Side-chain choices in a minibinder against a Rho termination factor-like protein

How can a helical binder meet a surface that mixes hydrophobic side chains, exposed backbone and charged groups? Covering hydrophobic atoms is usually favorable, but every polar group covered with them gives up contact with water. This is the problem posed by the Rho termination factor-like N-terminal domain-containing protein from Bacillales, where the site spans short strands, nearby loops and a helix.

Target sequence: MPMFTANSYLSHKGSLVEPGADVELTEEQAKHLGDKVTPHAAAPEKPLEEKTVAELKAEAKQLEIEGYNDLKKDELVKAISESQK

Starting minibinder, 94 residues: SAVRIARRAYRRVERIAGMPDRVRRARRIVRRVLRRMRGRGYDRVIRNFARAARDNFEAYDAGRIGSAAEAVENILANFYLLIEDLEEAARASQ

Backbone model:
């Protein structure tokens, strides 16, 4: 479930969320709230091992990893992880 | 029901959102909702809503929210979330 930063005081799931705090919302809720929340720019997706080969290749390309098209899934995960040290 | 009370209040805030005295009217609507919800078995959800509404109004009064329109929109956002929390609580208590 995506994470957002609250831009106002929100009551959500029986808790008070202050401006600047993180809040977990569905996409539908975030759409309805509009500018009362801001998506985390670097919100983590699923772990690398749960991504598809296509997703991993897209990340490897963005990171400029040489030879990424020829790598197996395990190799892509390893290369991306090492690139991000 | 608590959900119906919250939905009616949401619509009332929508209707007054364009008025010059919208913040005063929104405060009154919030106070009425809190009074009507008292003792209906949703005390934690209602208490947190009351705190969020209070803190938004205090931020407006302090000048940290720069427009009455934004203050009322924050109240609408909190009513939307209240309705969802009440619907979830009602389903869980069947």
């Amino acid at each position: 479930m995506p994470m957002f930063t609250a831009n106002s005081y929100l009551s959500h799931k029986g808790s008070l969320v202050e401006p600047g705090a993180d809040v977990e919302l569905t996409e539908e809720q975030a759409k309805h709230l509009g500018d009362k929340v801001t998506p985390h720019a670097a919100a983590p997706e699923k772990p690398l091992e749960e991504k598809t080969v296509a997703e991993l290749k897209a990340e490897a390309k963005q990171l400029e990893i040489e030879g990424y098209n020829d790598l197996k899934k395990d190799e892509l995960v390893k290369a991306i992880s090492e690139s991000q040290k | 029901s608590a959900v119906r009370i919250a939905r009616r209040a949401y619509r009332r805030v929508e209707r007054i959102a364009g008025m010059p005295d919208r913040v005063r009217r929104a405060r009154r609507i919030v106070r009425r909702v809190l009074r009507r919800m008292r003792g209906r078995g949703y005390d934690r959800v209602i208490r947190n809503f009351a705190r969020a509404a209070r803190d938004n109004f205090e931020a407006y009064d302090a000048g940290r929210i720069g427009s009455a329109a934004e203050a009322v929109e924050n109240i609408l956002a909190n009513f939307y979330l209240l309705i969802e929390d009440l619907e979830e609580a009602a389903r869980a208590s069947q």

The structures and outcomes here are computed rather than measured, so every effect on binding is a prediction. The binder faces the target mainly with helices 3 and 4. Each mutation is made in the binder, and each mutant is compared with the baseline, meaning the best design up to that point.

1. Q: Binder Asp55, on helix 3, lies against target Tyr9. Does D55L give better predicted affinity than the baseline has? A: Yes, far better. Leu55 keeps the Tyr9 contact and also reaches target Leu16, while binder Leu81 and Asp85 gain contacts with target Ser11 and Lys13, respectively. An aromatic ring and a leucine probably suit a hydrocarbon neighbor much better than a carboxylate, which is costly to remove from water. D55L is carried forward.

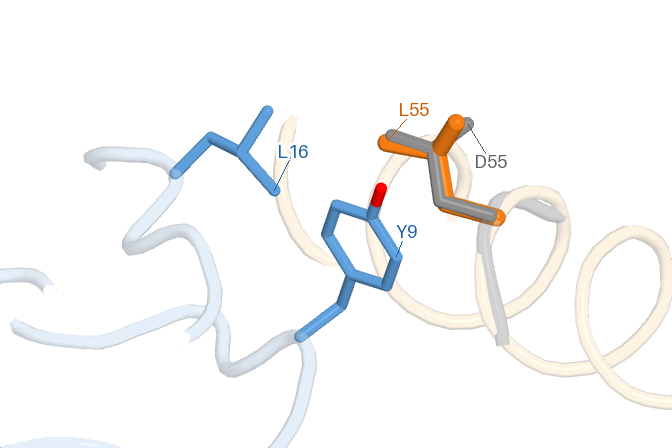
Close-up of D55L, with the old side chain in gray, the new one in orange, and target Tyr9 and Leu16 in blue. These views use one predicted model apiece and draw its polar contacts as dashes; the text follows the consensus of the predictions, so the two can differ.

2. Q: Binder Tyr80, on helix 4, rests on target Gln29, His32 and Leu33. Is it true that Y80N is predicted to impair recognition of the target? A: True, and severely. The mutant cannot be placed on the target with confidence, so its contacts are unknown. The likely explanation is that the broad ring covers a stretch of the target helix that a short, polar asparagine cannot. Tyr80 stays.

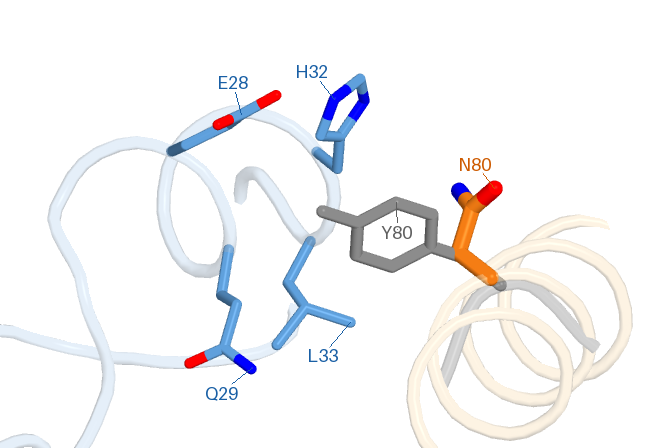
Close-up of Y80N with target Glu28, Gln29, His32 and Leu33.

3. Q: Binder Met19 sits in a loop and has no lasting contact with the target. Would the M19S mutant be expected to bind less well than the baseline? A: No, about as well. Ser19 also stays clear of the target, which probably explains the result. Binder Asp85 stops packing against target Lys13, at no evident cost. The mutation is not kept.

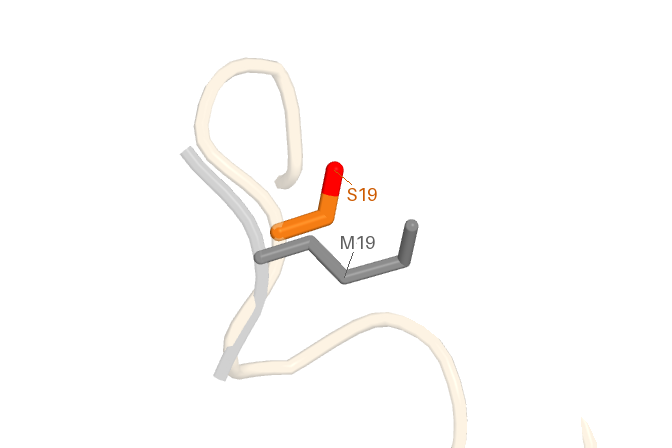
Close-up of M19S, with no target residue near enough to be drawn.

4. Q: Binder Val45, on helix 3, only grazes target Ser11 and Gly14. Does the modeled V45L mutant hold on to the target more tightly? A: Seemingly yes. Leu45 brushes the same residues and now target Lys13 too, although binder Leu81 and Asp85 lose their packing against target Ser11 and Lys13. The longer side chain may fill space at the edge of the interface, but these light contacts do not clearly explain the gain. The baseline becomes V45L+D55L.

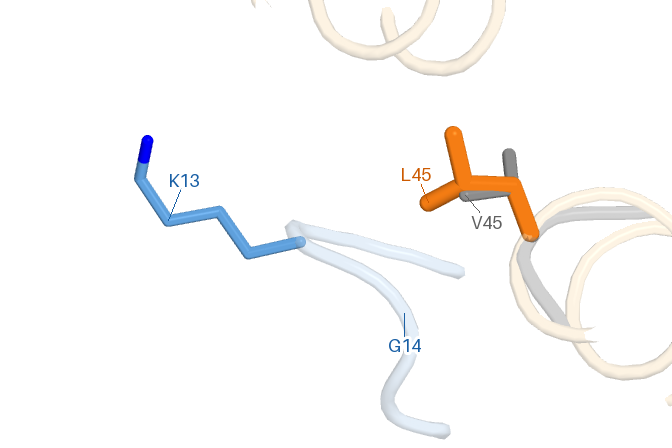
Close-up of V45L with target Lys13 and Gly14.

5. Q: Binder Asn78, on helix 4, hydrogen-bonds to the backbone of target Tyr9 and Ser11 and touches target Leu10. Is N78M expected to be affinity-enhancing or affinity-reducing? A: Expected to be neither. Met78 keeps the Leu10 contact without the hydrogen bonds. Binder Arg44, Leu45 and Asn56 gain packing against target Gly14, Lys13 and Tyr9, respectively, while binder Ala52 loses target Ser11. The added packing may offset the lost polar bonds. Asn78 stays.

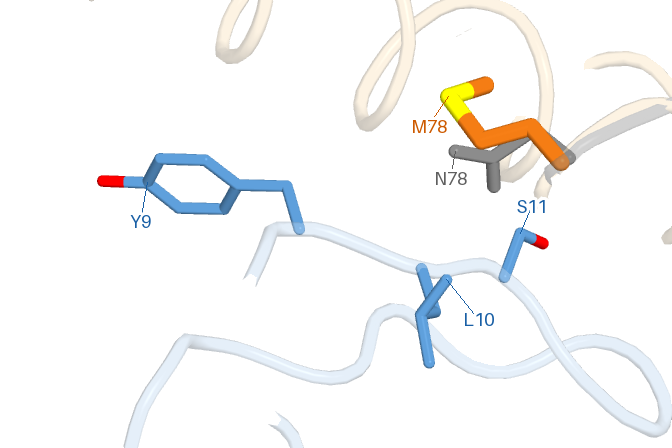
Close-up of N78M with target Tyr9, Leu10 and Ser11.

6. Q: Binder Ala52, on helix 3, sits against target Leu10 and Ser11. Does A52V give better computed affinity than the baseline has? A: No, poorer affinity. Val52 adds contacts with target Tyr9 and Leu16, but nearby hydrogen bonds rearrange. Binder Arg44 loses its bond to target Gly14, the backbone of binder Phe49 loses its bond to target Ser11, and binder Asn48 switches from target Gly14 to Ser11, Ser15 and Leu16. The branched side chain may be too bulky for the helix to sit as before. Ala52 stays.

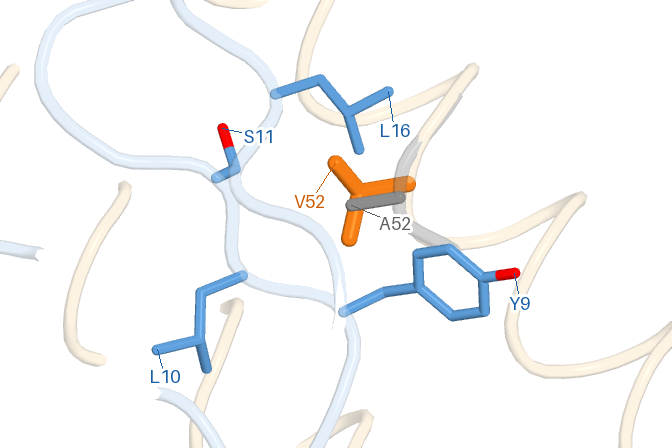
Close-up of A52V with target Tyr9, Leu10, Ser11 and Leu16.

7. Q: Binder Glu14, on helix 1, makes no consistent contact with the target. The claim is that E14R would impair predicted recognition. True? A: Not true; recognition stays steady. Arg14 finds no target partner either, so the reversed charge is probably too remote to matter. The baseline is unchanged.

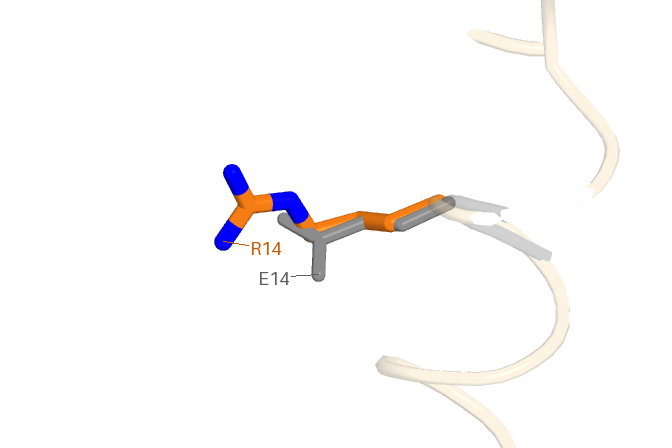
Close-up of E14R, with no target residue within drawing distance.

8. Q: Binder Glu84, on helix 4, hydrogen-bonds to target Gln29. Would the E84R mutant be predicted to bind less well than the baseline? A: No, about as well. Arg84 instead forms a salt bridge with target Glu28. Binder Leu45 gains packing against target Lys13, and target His12 gains a contact with binder Leu81 and a hydrogen bond with binder Asp85. One polar pairing apparently replaces another of similar worth. Glu84 stays.

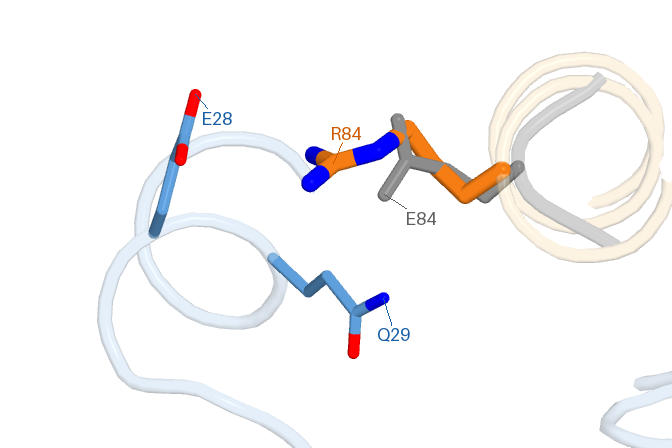
Close-up of E84R with target Glu28 and Gln29.

9. Q: Binder Asn48, on helix 3, lies against target Gly14 and Ser15 and hydrogen-bonds to the Gly14 backbone. Does the modeled N48A mutant grip the target more tightly? A: Seemingly yes. Ala48 still touches both residues, and binder Leu45 settles against target Lys13. The hydrogen bond from position 48 disappears, as do those from binder Arg44 to target Gly14 and from the binder Phe49 backbone to target Ser11. A methyl group may fit this turn without the cost of burying an amide, and alanine also favors a helix. The baseline becomes V45L+N48A+D55L.

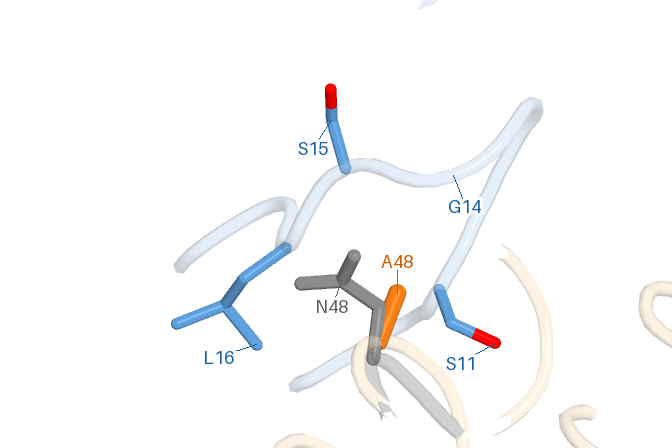
Close-up of N48A with target Ser11, Gly14, Ser15 and Leu16.

10. Q: Binder Asp61, on helix 3, has no regular partner on the target. Is D61E expected to enhance affinity or reduce it? A: Expected to do neither. Glu61 also lies outside the interface, where an extra methylene with the same charge presumably changes little. The mutation is not kept.

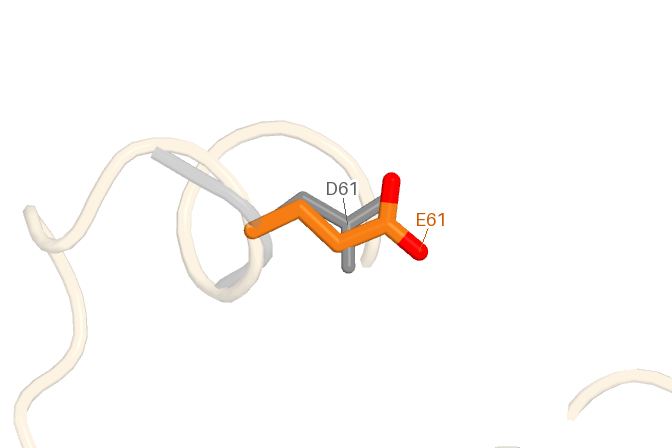
Close-up of D61E, with no target residue close enough to appear.

11. Q: Binder Leu81, on helix 4, nestles against target Leu10 and Leu33. Does L81F give better predicted affinity than the baseline has? A: No, far poorer affinity. Phe81 touches both leucines and also target Ser11, His12 and Leu25, and binder Ala52 reaches target Tyr9. However, binder Asn78 loses its contact with target Leu10 and its bond to the Ser11 backbone, and binder Leu45 loses its packing against target Lys13. The rigid ring probably crowds a space that fits leucine, so touching more residues need not mean fitting better. Leu81 stays.

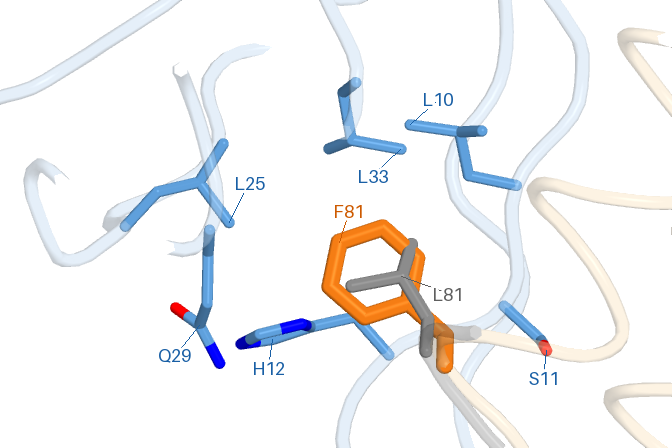
Close-up of L81F with target Leu10, Ser11, His12, Leu25, Gln29 and Leu33.

12. Q: Binder Arg12, on helix 1, does not steadily touch the target. Is it true that R12E is predicted to impair recognition? A: Not true; recognition stays about the same. Glu12 makes no lasting contact either, suggesting that the target is insensitive to charge at this position. The baseline is unchanged.

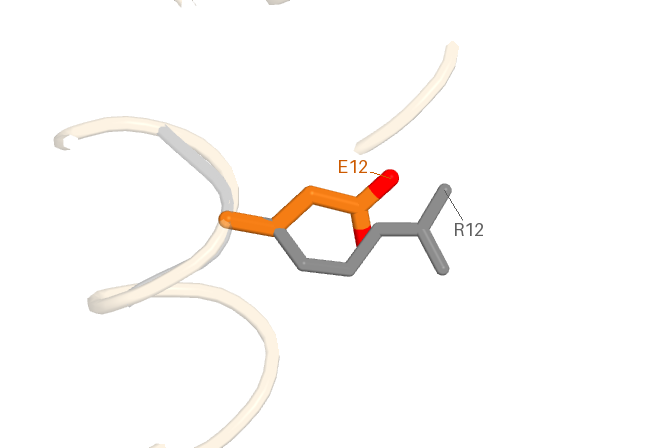
Close-up of R12E, with no target residue near enough to show.

13. Q: Binder Ala71 is on helix 4 but has no persistent target contact. Would the A71L mutant be expected to bind less well than the baseline? A: No, about as well. Leu71 does not engage the target, so its added hydrophobic surface probably has nothing there to cover. Ala71 stays.

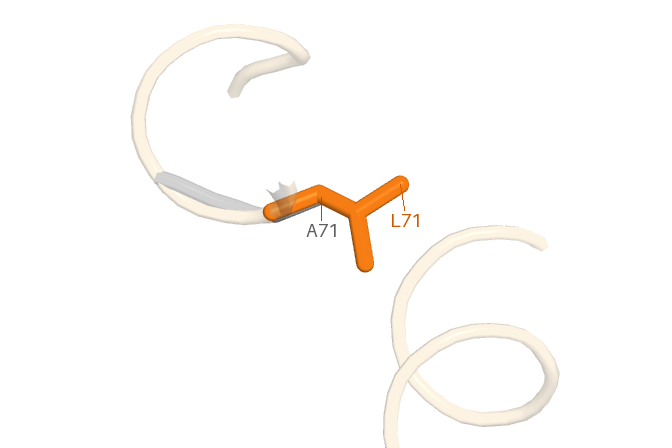
Close-up of A71L, with no target residue in drawing range.

14. Q: Binder Ala52 still rests on target Leu10 and Ser11. Does the modeled A52F mutant hold on more tightly? A: Seemingly not; its grip loosens. Phe52 lies against target Tyr9 instead. Hydrogen bonds from binder Tyr10 to target His32 and from binder Asn56 to the target Tyr9 backbone are lost. Some shifts look helpful: binder Arg44 and Phe49 regain their hydrogen bonds, binder Ala77 meets target Lys36, and binder Glu73 is no longer near the like-charged target Asp35. Since valine also fares worse than alanine here, this position probably needs a small side chain. Ala52 stays.

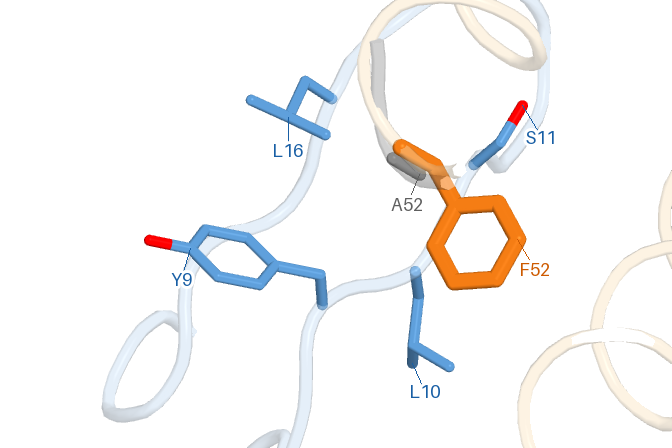
Close-up of A52F with target Tyr9, Leu10, Ser11 and Leu16.

15. Q: Binder Asp85, on helix 4, hydrogen-bonds to the backbone of target Lys13. Is D85Q expected to be affinity-enhancing or affinity-reducing? A: Expected to be reducing. Gln85 bonds to the backbone of target Ser11, Lys13 and Gly14 and lies against His12 and Lys13. Yet target Lys13 loses both its salt bridge with binder Glu88 and its packing with binder Leu45. A longer, neutral side chain may disturb the surroundings of this lysine more than the extra hydrogen bonds repay. Asp85 stays.

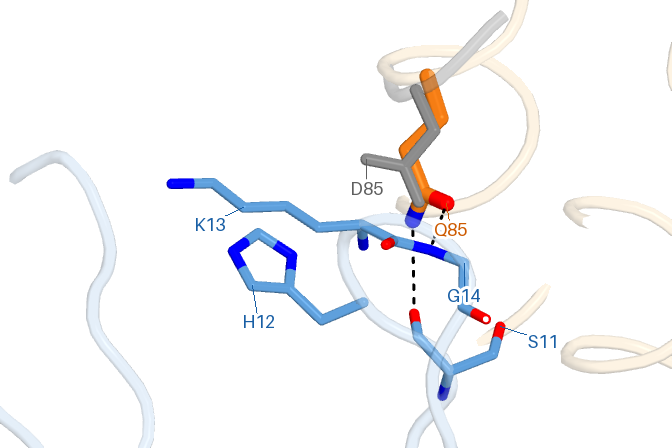
Close-up of D85Q with target Ser11, His12, Lys13 and Gly14.

16. Q: Binder Arg44, on helix 3, now only skims target Lys13, Gly14 and Ser15. Does R44H give better computed affinity than the baseline has? A: No, about equal affinity. His44 lightly touches target Gly14 alone, and neither side chain seems engaged enough to matter much. The mutation is not kept.

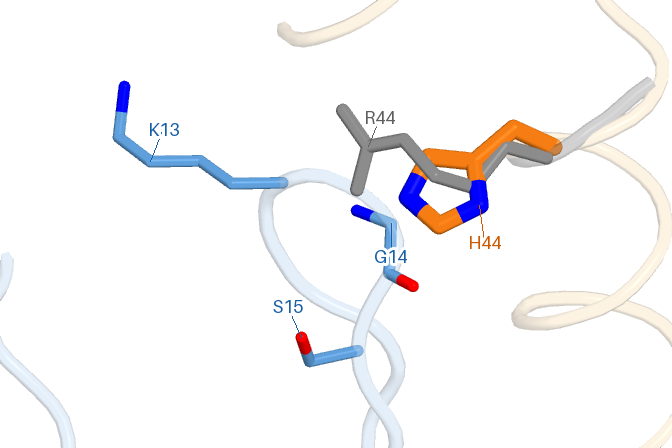
Close-up of R44H with target Lys13, Gly14 and Ser15.

The best design in the series is V45L+N48A+D55L, which has a confidently modeled interface and is predicted to bind far better than the starting design.

Final sequence: SAVRIARRAYRRVERIAGMPDRVRRARRIVRRVLRRMRGRGYDRLIRAFARAARLNFEAYDAGRIGSAAEAVENILANFYLLIEDLEEAARASQ

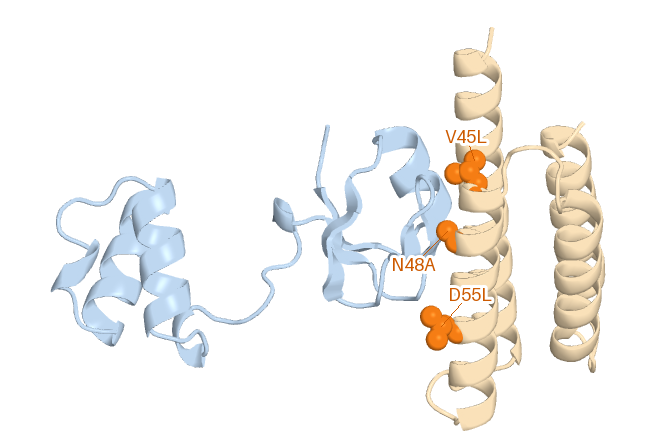
The whole final complex, with the target in pale blue, the binder in pale orange, and the side chains that differ from the start as orange spheres.

What does this target want from a binder? On binder helix 3, the predictions favor nonpolar side chains of the appropriate size. Leucine at 55, against target Tyr9 and Leu16, brings the largest gain, and leucine at 45 is preferred to valine beside target Lys13. Alanine is favored at 48, over target Gly14 and Ser15, and at 52, over target Leu10 and Ser11.

On binder helix 4, they favor tyrosine at 80 against the target helix, leucine at 81 against target Leu10 and Leu33, and a short, acidic aspartate at 85 near target Lys13. Around these, binder Asn56 and Asn78 bond to the target backbone, binder Glu73 and Asn74 meet target Lys36, and binder Glu88 pairs with target Lys13. Of these five, only position 78 is varied, and it tolerates methionine. Binder positions 44 and 84 also accept the replacements tried, and mutations away from the interface make little predicted difference.

The predictions argue against a carboxylate at binder position 55, added bulk at 52 or 81, a small polar replacement for the ring at 80, and glutamine at 85. At this site they favor a side chain that fits its space over one that simply adds contacts or hydrogen bonds.